# Tuning an antibody Fv against a DUF4286 protein

A tryptophan, set in a helix between a valine and an isoleucine, was the most distinctive residue of this site. The target was a DUF4286 domain-containing protein from Cytophagales, possibly just one domain of it. Every structure and binding outcome here was computed, and none was measured.

Target sequence: MILYNVTVAIEKTVEEDWKVWMRDIHIPEVMATGAFVEHKFFRVMKEEEESSSYSIQYFAENHSKLQTYLGQHAPGLQQKAGDAFPGKFAAFRTLLQEVE

Starting Fv: VH: EVQLQESGPSLVKPSQTLSLTCSVTGDSITSGDWSWIRKFPGNKLEYMGYILSGDGTLYHPSLKSRISITRDTSKNQYYLQLNSVTTEDTATYYCARYNGGYWGQGTSVTVSS VL: DIVLTQSPATLSVTPGDSVSLSCRASQSVAKFLHWYQQKSHESPRLLIKYADRLESGIPSRFSGSGSGTDFTLSINSVETEDFGMYFCQQIRPALTTFGGGTKLEIK

A model of the two together, with the target as the first chain:
């Protein structure tokens, strides 16, 4: 199992709208690619003045599905996020492999 | 400038498959997401579904069992298939770029014996 | 499905009037609502994205407001070219729906 973890810092002024957009629009579109079998959506428990941080975890069965996602699907989905929330967030991505 | 043009039959018999083509010029279909929308007699619009730039699809739940949206990037075209049509599928069909900025002219399809 | 109810169904005005068109959602759609114009024999034209973001090339007399369930499209000083149908759309994937429309016509 491979975990594609996306950490997002979102400005507090749009945080509630962004959470709705994530649950109702973006995560469903990511899952519709067929690359991932599961997702989890967490708030990072860290108090900051101007932003909140979240972890969105997508679970791929193998490296091939993840590479297809990164090459074919991710650029368009990332552009849609930038269109919806221009200048309102920063994202950081970490790839993790399950340890047996 | 992005332009979209629908093509396909104007008359389809009940129980057959409706097949439409959207030809896109002025941009690559891999640079955006692409929709099919229809307008029934009486001006009611229905969003049928869309194909993501990476080939993922999302369909209206009422159509999910009989709709398919596909694409051919080498022809810069995307397609609608709607199986098992009835007279209730009579409508003007539009292809459109997702978020509605660019629409085709629409093609009128009648489902009749 | 999320039902979008537009009111009034028809609005008769004189050029130069300012008007407001209503779209009400059966449940919250946050700010994920678009507005379109469709003139006779034309394709729909996107006016407003995300409740209040004016699309490039659309005249500044158009504006949008609202969030949650209540949304308004405003036209300051209606021009003769503005007559036609206006639709709202909520953009939740796979559940995307349109309102029934408001016809803006000359009085």
């Amino acid at each position: 199992m491979i975990l594609y973890n996306v950490t997002v810092a979102i400005e507090k002024t749009v945080e509630e709208d962004w959470k709705v957009w994530m649950r109702d629009i973006h995560i469903p579109e990511v899952m519709a690619t067929g690359a991932f079998v599961e997702h989890k959506f967490f708030r990072v428990m860290k108090e900051e003045e101007e932003s909140s941080s979240y972890s969105i975890q997508y679970f791929a069965e193998n490296h091939s599905k993840l590479q297809t996602y990164l090459g074919q699907h991710a650029p368009g989905l990332q552009q849609k996020a930038g269109d919806a929330f221009p200048g309102k967030f920063a994202a950081f991505r970490t790839l993790l492999q399950e340890v047996e | 400038e992005v332009q979209l043009q629908e093509s396909g039959p104007s008359l389809v018999k009940p129980s057959q498959t409706l097949s439409l083509t959207c030809s896109v010029t002025g941009d690559s279909i891999t640079s955006g997401d692409w929709s099919w929308i229809r307008k029934f007699p009486g001006n009611k619009l229905e969003y049928m579904g869309y194909i993501l730039s990476g080939d993922g699809t999302l369909y209206h739940p009422s159509l999910k069992s009989r709709i398919s949206i596909t694409r051919d990037t080498s022809k810069n075209q995307y397609y609608l298939q709607l199986n098992s049509v009835t007279t209730e599928d009579t409508a003007t069909y539009y292809c459109a770029r997702y978020n509605g900025g660019y629409w085709g002219q629409g093609t009128s399809v009648t489902v009749s014996s | 499905d999320i039902v979008l109810t537009q009111s009034p169904a028809t609005l008769s005005v004189t050029p130069g009037d300012s008007v407001s068109l209503s779209c009400r959602a059966s449940q919250s759609v946050a700010k994920f609502l678009h507005w379109y114009q469709q003139k006779s024999h034309e394709s729909p034209r996107l006016l407003i994205k995300y409740a209040d973001r004016l699309e490039s090339g659309i005249p500044s007399r158009f504006s949008g407001s609202g969030s949650g369930t209540d949304f308004t499209l405003s036209i300051n000083s209606v021009e003769t070219e503005d007559f036609g149908m206006y639709f709202c759309q909520q953009i939740r994937p796979a559940l995307t729906t349109f309102g029934g429309g408001t016809k803006l016509e000359i009085k």

H: and L: mark the binder's heavy and light chains, and residues without a prefix are the target's. Numbering runs sequentially along each chain rather than following an antibody scheme.

In the starting model, the light chain covered the patch around W21 and reached the stretch from D83 to P86, while the heavy chain met E29, A32, H73 and K80. Each mutant was built on the baseline, meaning the best design so far, and compared with it.

## 1. H:D55S + L:F32E

In simulations of the complex, H:D55S + L:F32E was predicted to bind far less favorably than the baseline. H:D55, in CDR-H2, had only grazed H73, whereas L:F32, in CDR-L1, had packed against D17, V20, W21, I25 and F85. The mutant had no reliable pose. A carboxylate on that largely hydrophobic patch, near acidic D17, was the likelier culprit.

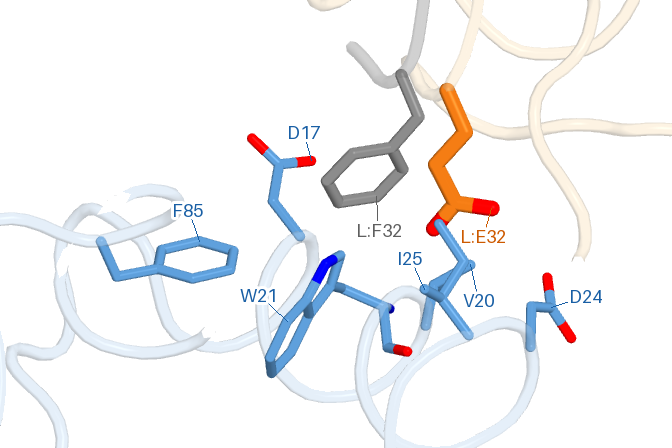
L:F32E beside D17, V20, W21, I25 and F85, with the old side chain gray, the new one orange and target residues blue. Only one of the repeated predictions is pictured each time, with dashes for its possible hydrogen bonds; a bond that most other predictions lack is treated as absent in the text.

## 2. H:S31K + H:G54Q

With H:S31K + H:G54Q engineered in, the target was predicted to find the Fv a looser partner. H:S31, in CDR-H1, had made no lasting contact, while the backbone of H:G54, in CDR-H2, had hydrogen-bonded to H73. No dependable arrangement emerged. Glycine permits backbone angles that glutamine disfavors, so the substitution may have distorted that turn.

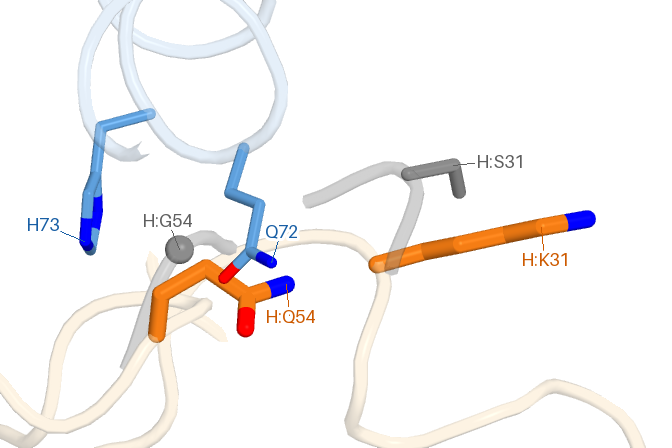
H:G54Q and H:S31K, shown with Q72 and H73.

## 3. H:T57N + H:Y98F

H:T57N + H:Y98F: a worse binder, by prediction. H:T57, in CDR-H2, had brushed A32, and H:Y98, in CDR-H3, had lain against K80. The mutant's placement was uncertain. Phenylalanine kept the ring, so the missing hydroxyl or the loss of a β-branched threonine might have mattered, but the old contacts did not explain the result.

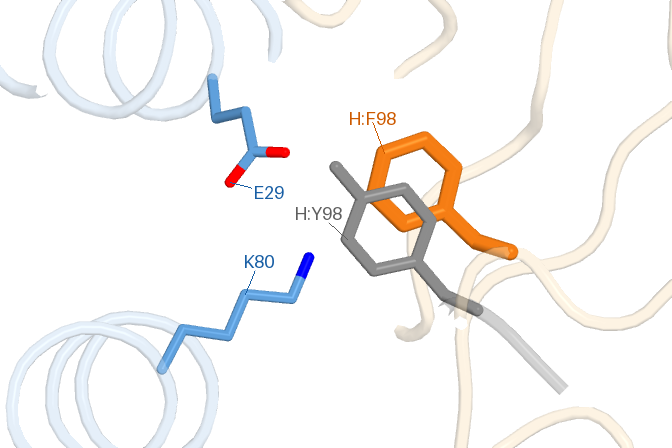
H:Y98F with E29 and K80.

## 4. L:K31N + L:R53H

The L:K31N + L:R53H mutant was predicted to bind less favorably than the baseline. L:K31, in CDR-L1, had scarcely reached D17. L:R53, in CDR-L2, had hydrogen-bonded to the backbone of D83 and A84 and packed on P86. With no trustworthy pose, I could only infer that histidine was too short to replace those bonds. Both substitutions also took positive charge away from an acidic surface.

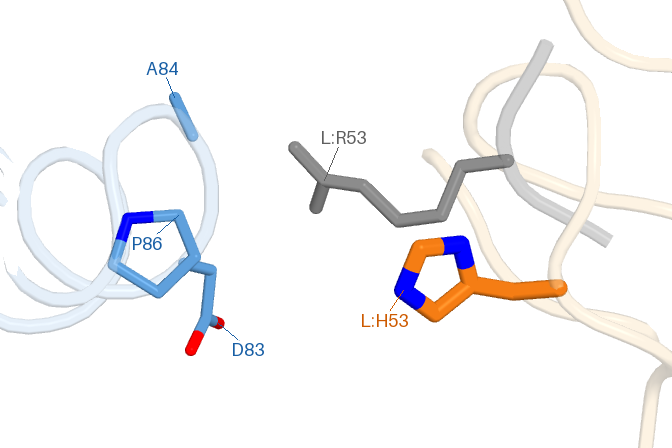
L:R53H near D83, A84 and P86.

## 5. H:Y50F + H:L52I

Once H:Y50F + H:L52I went in, the Fv was expected to be a much looser partner. Both CDR-H2 residues had packed on E29, and H:Y50 had also hydrogen-bonded to it. The complex could not be modelled with confidence. Phenylalanine has no hydroxyl for that bond and isoleucine branches closer to the backbone, so either conservative-looking substitution could have done the damage.

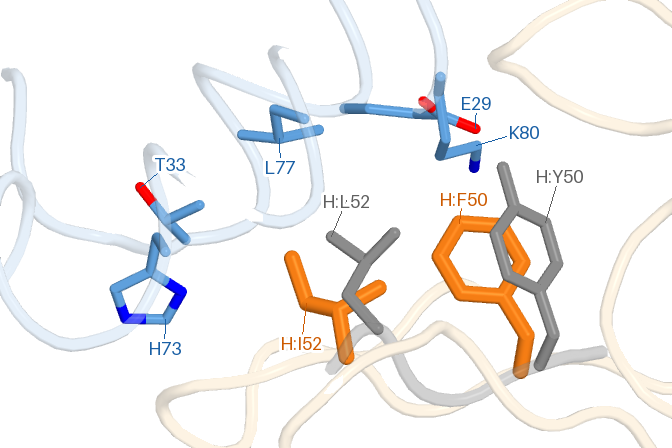
H:L52I and H:Y50F, overlaid on the earlier design's pose, with E29, T33, H73, L77 and K80.

## 6. H:L52K + L:R92K

H:L52K + L:R92K: a far worse binder, as modelled. H:L52 had rested on E29, and L:R92, in CDR-L3, on D24. Lysines facing acids looked reasonable on paper, yet no clear binding mode appeared. The new charge at H:52 may have been partly buried or too near K80, and lysine at L:92 lacked arginine's broad, flat end.

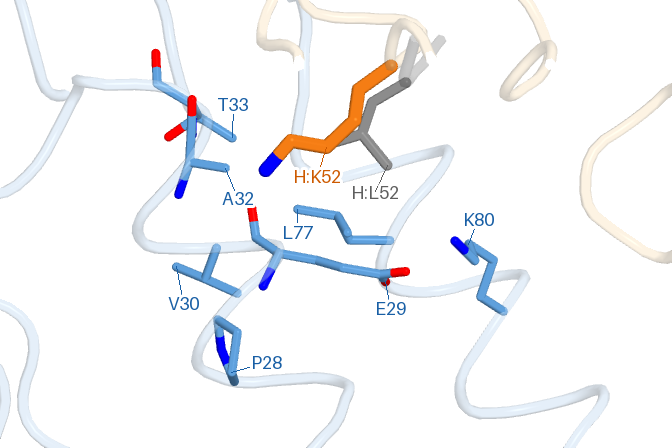
H:L52K, superimposed on the earlier design's pose, among E29, T33, L77 and K80.

## 7. H:L52T + H:G56Y

Simulations predicted that H:L52T + H:G56Y would bind much less favorably than the baseline. The substitutions shortened the leucine lying on E29 and put a large ring on a CDR-H2 glycine that had skimmed A32, T33 and H73. The mutant found no convincing pose. Lost packing at H:52 and crowding at H:56 were both plausible.

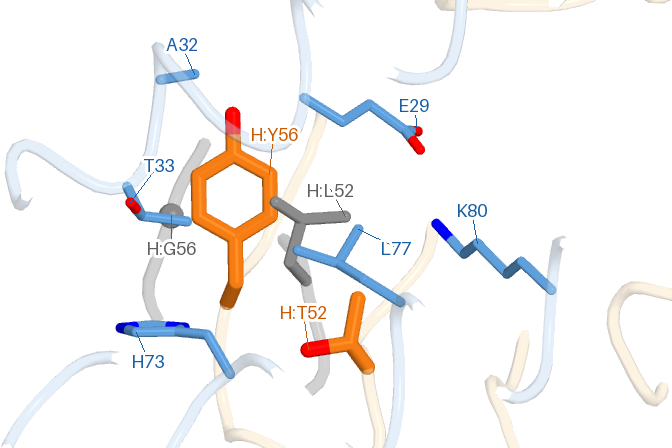
H:L52T and H:G56Y with E29, A32, T33 and H73.

## 8. H:L52Q + L:K31M

Given H:L52Q + L:K31M, the target was predicted to find an essentially unchanged partner. H:Q52 traded leucine's packing on E29 for glancing contacts with E29, T33, H73 and L77. L:M31 packed on D17 and F85, where lysine had hardly touched D17. A loss may have offset a gain, or neutral, roughly leucine-sized glutamine may simply have fitted. The baseline stayed.

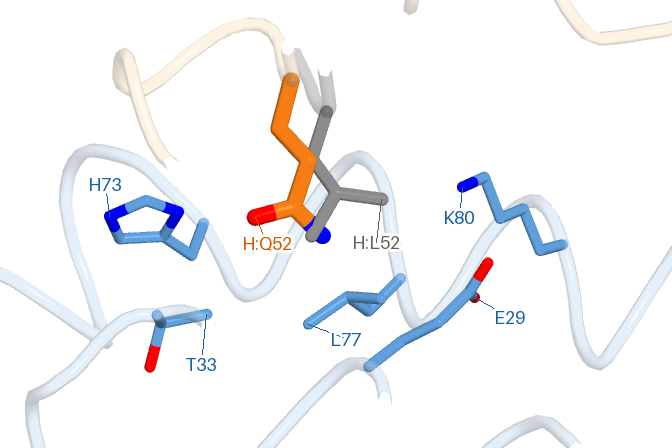
H:L52Q beside E29, T33, H73 and L77.

## 9. H:S53Y + H:Y98V

H:S53Y + H:Y98V: a poorer binder, as computed. H:S53, in CDR-H2, had sat at the edge of contact with Q72 and G76, and H:Y98 had packed on K80. The new pose was too uncertain to read. Tyrosine might have crowded the helix around G76, while valine probably fell short of K80.

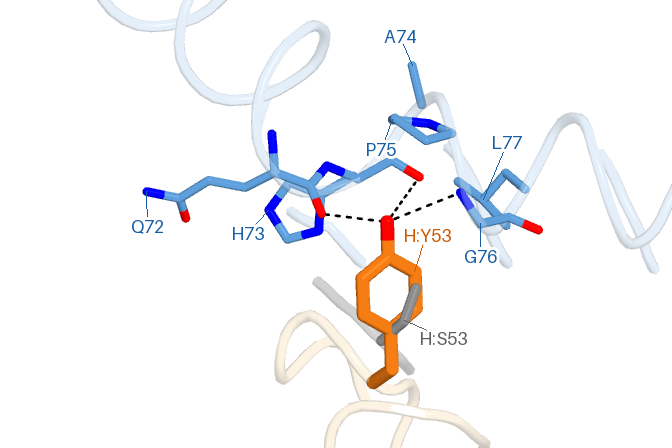
H:S53Y next to Q72, H73, G76 and L77.

## 10. H:G54Y + L:F32I

In the modelled complex, H:G54Y + L:F32I bound far less favorably than the baseline. It replaced both the glycine bonded to H73 and the ring spread over the W21 patch, and it yielded no credible pose. Isoleucine was still hydrophobic but had a different shape. This was also another loss involving a side chain at H:54, so the glycine substitution could have been responsible.

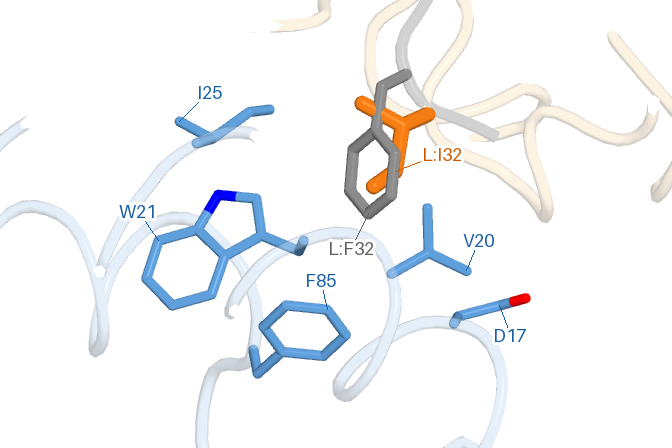
L:F32I with D17, V20, W21, I25 and F85.

## 11. H:L58F + L:K31I

Adding H:L58F + L:K31I was predicted to give the target a tighter partner. In CDR-H2, H:F58 kept leucine's packing on E29 and A32 and extended it to P28, in keeping with the way aromatic rings stack on proline. L:I31 packed on D17, which lysine had only brushed. Either could have supplied the gain, and both entered the new baseline.

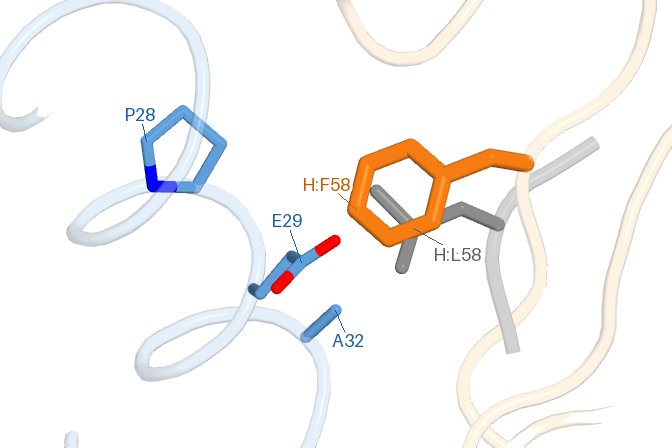
H:L58F against P28, E29 and A32.

## 12. H:L52D + L:R92Y

H:L52D + L:R92Y: a much worse binder, according to the prediction. H:L52 had packed on E29, and in this baseline L:R92 both packed on D24 and formed a salt bridge with it. The mutant could not be placed reliably. Aspartate probably repelled E29, and tyrosine could not supply the charge that had paired with D24.

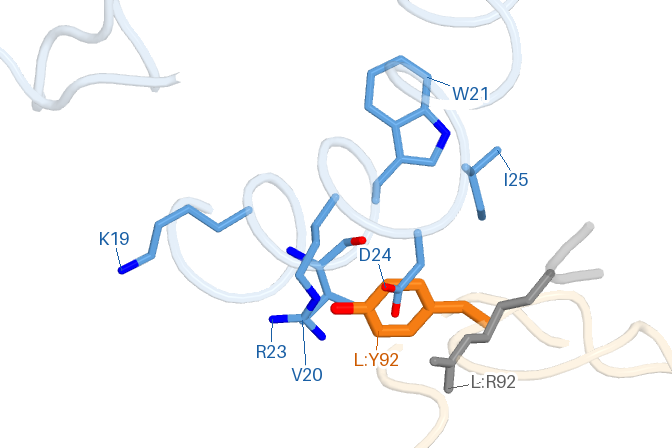
L:R92Y, laid onto the earlier design's pose, near V20, W21, D24 and I25.

## 13. H:G56A + L:F32P

In simulations, H:G56A + L:F32P was predicted to bind about as favorably as the baseline. H:A56 turned glycine's faint contact with A32 into real packing. L:P32 held W21 and I25 but gave up D17, V20 and F85, and neighboring L:I31 picked up F85. Those gains may have covered for the smaller side chain, so an aromatic at L:32 was apparently not indispensable. The mutant was not carried forward.

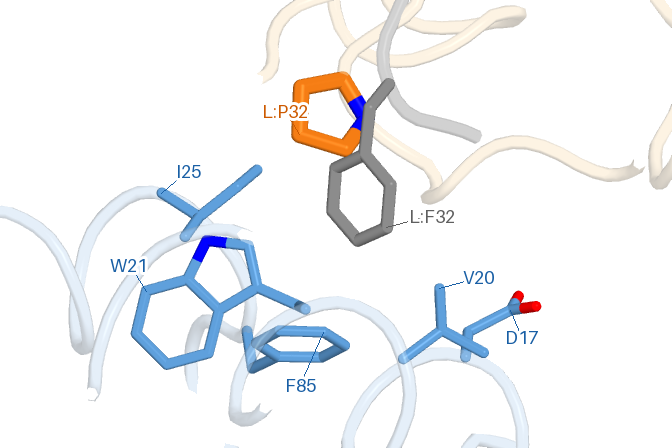
L:F32P beside D17, V20, W21, I25 and F85.

## 14. H:G56A + L:D52T

With H:G56A + L:D52T built in, the target was expected to find a tighter partner. The methyl of H:A56 again packed on A32, this time with L:F32 intact. Position L:52, in CDR-L2, had no persistent contact before or after, though dropping its charge may have eased the approach to an acidic target. Alanine supplied the only new packing but was never tested alone. Both substitutions joined the baseline.

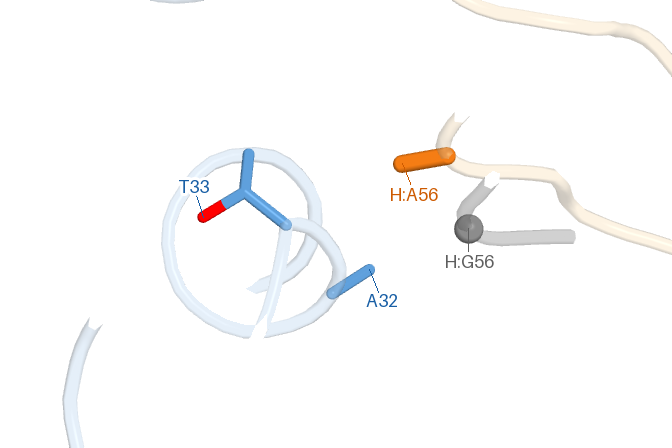
H:G56A with A32 and T33.

## 15. H:S31D + L:F32N

H:S31D + L:F32N: a weaker binder in the computed complex. H:D31 lost serine's light touch on Q79. L:N32 kept only I25 from phenylalanine's patch, although L:I31 again reached F85. Elsewhere, H:Y50 stopped packing on E29, and H:D33 came close to that like-charged residue. A small polar amide probably covered W21 poorly, and the disturbance around E29 may have added to the cost.

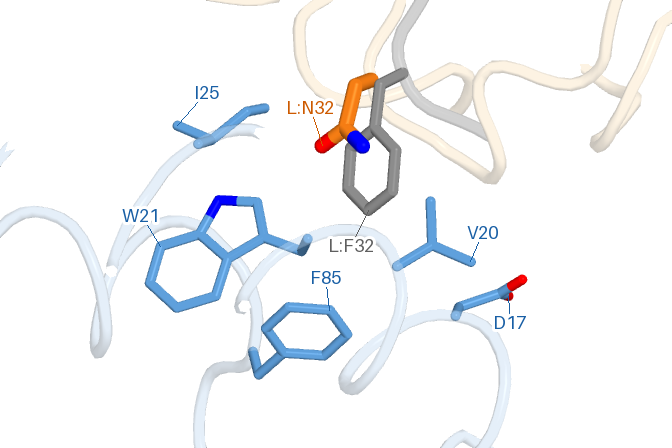
L:F32N with D17, V20, W21, I25 and F85.

## 16. H:W34S + H:D55G

The simulations predicted that H:W34S + H:D55G would bind more favorably than the baseline, and both substitutions were kept. Position H:34, in CDR-H1, made no steady contact with either side chain, and H:G55 grazed H73 just as aspartate had. The backbone of H:G54 gained a hydrogen bond to Q72, while H:Y98 lost its packing on K80. The effect looked indirect, perhaps a resettling of the heavy-chain loops or the removal of another negative charge.

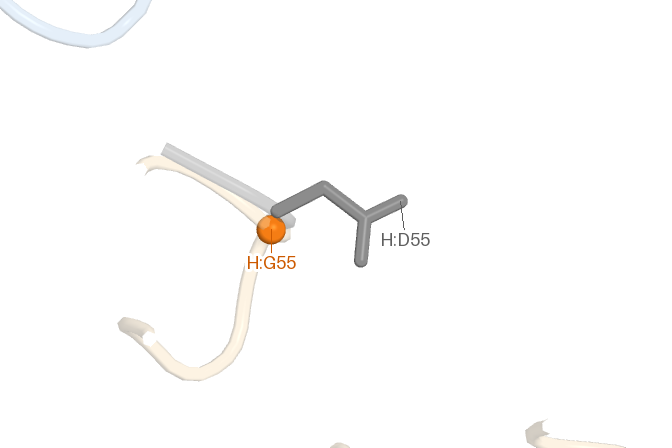
H:D55G, with no target residue close enough to be drawn.

## What the predictions favored

The best design carried H:W34S + H:D55G + H:G56A + H:L58F + L:K31I + L:D52T. It was predicted to bind far better than the start, with a confidently modelled interface.

Final Fv: VH: EVQLQESGPSLVKPSQTLSLTCSVTGDSITSGDSSWIRKFPGNKLEYMGYILSGGATFYHPSLKSRISITRDTSKNQYYLQLNSVTTEDTATYYCARYNGGYWGQGTSVTVSS VL: DIVLTQSPATLSVTPGDSVSLSCRASQSVAIFLHWYQQKSHESPRLLIKYATRLESGIPSRFSGSGSGTDFTLSINSVETEDFGMYFCQQIRPALTTFGGGTKLEIK

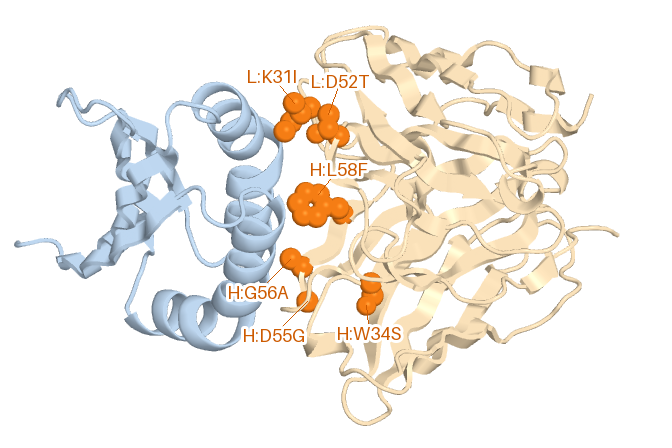
The whole final complex, with the target pale blue, the binder pale orange and side chains that differ from the start as orange spheres.

Substitutions always came in pairs, so the preferences at single positions were inferences. On the light chain, the predictions favored nonpolar cover for V20, W21, I25 and F85, supplied by L:F32 with L:I91 alongside on I25. Proline at L:32 was tolerated in one pairing, while mutants with glutamate, asparagine or isoleucine there lost ground. Around that patch, L:I31 packed on D17, L:Y50 packed on A84, and L:R53 bonded to the backbone of D83 and A84. Positive side chains met the acids, with L:R92 on D24 and framework L:K49 on D83.

On the heavy chain, E29 was the hub, with a hydrogen bond from H:Y50 and packing from H:L52 and H:F58, whose ring also covered P28. H:D33 paired with K80. The tip of CDR-H2 did best with small residues: glycine at H:54 and H:55, and alanine at H:56 against A32.

The models favored keeping H:52 neutral and about leucine-sized, and avoiding charged or β-branched residues there. They also argued against large side chains at H:53, H:54 and H:56, and against giving up the H:Y50 hydroxyl or the arginines at L:53 and L:92.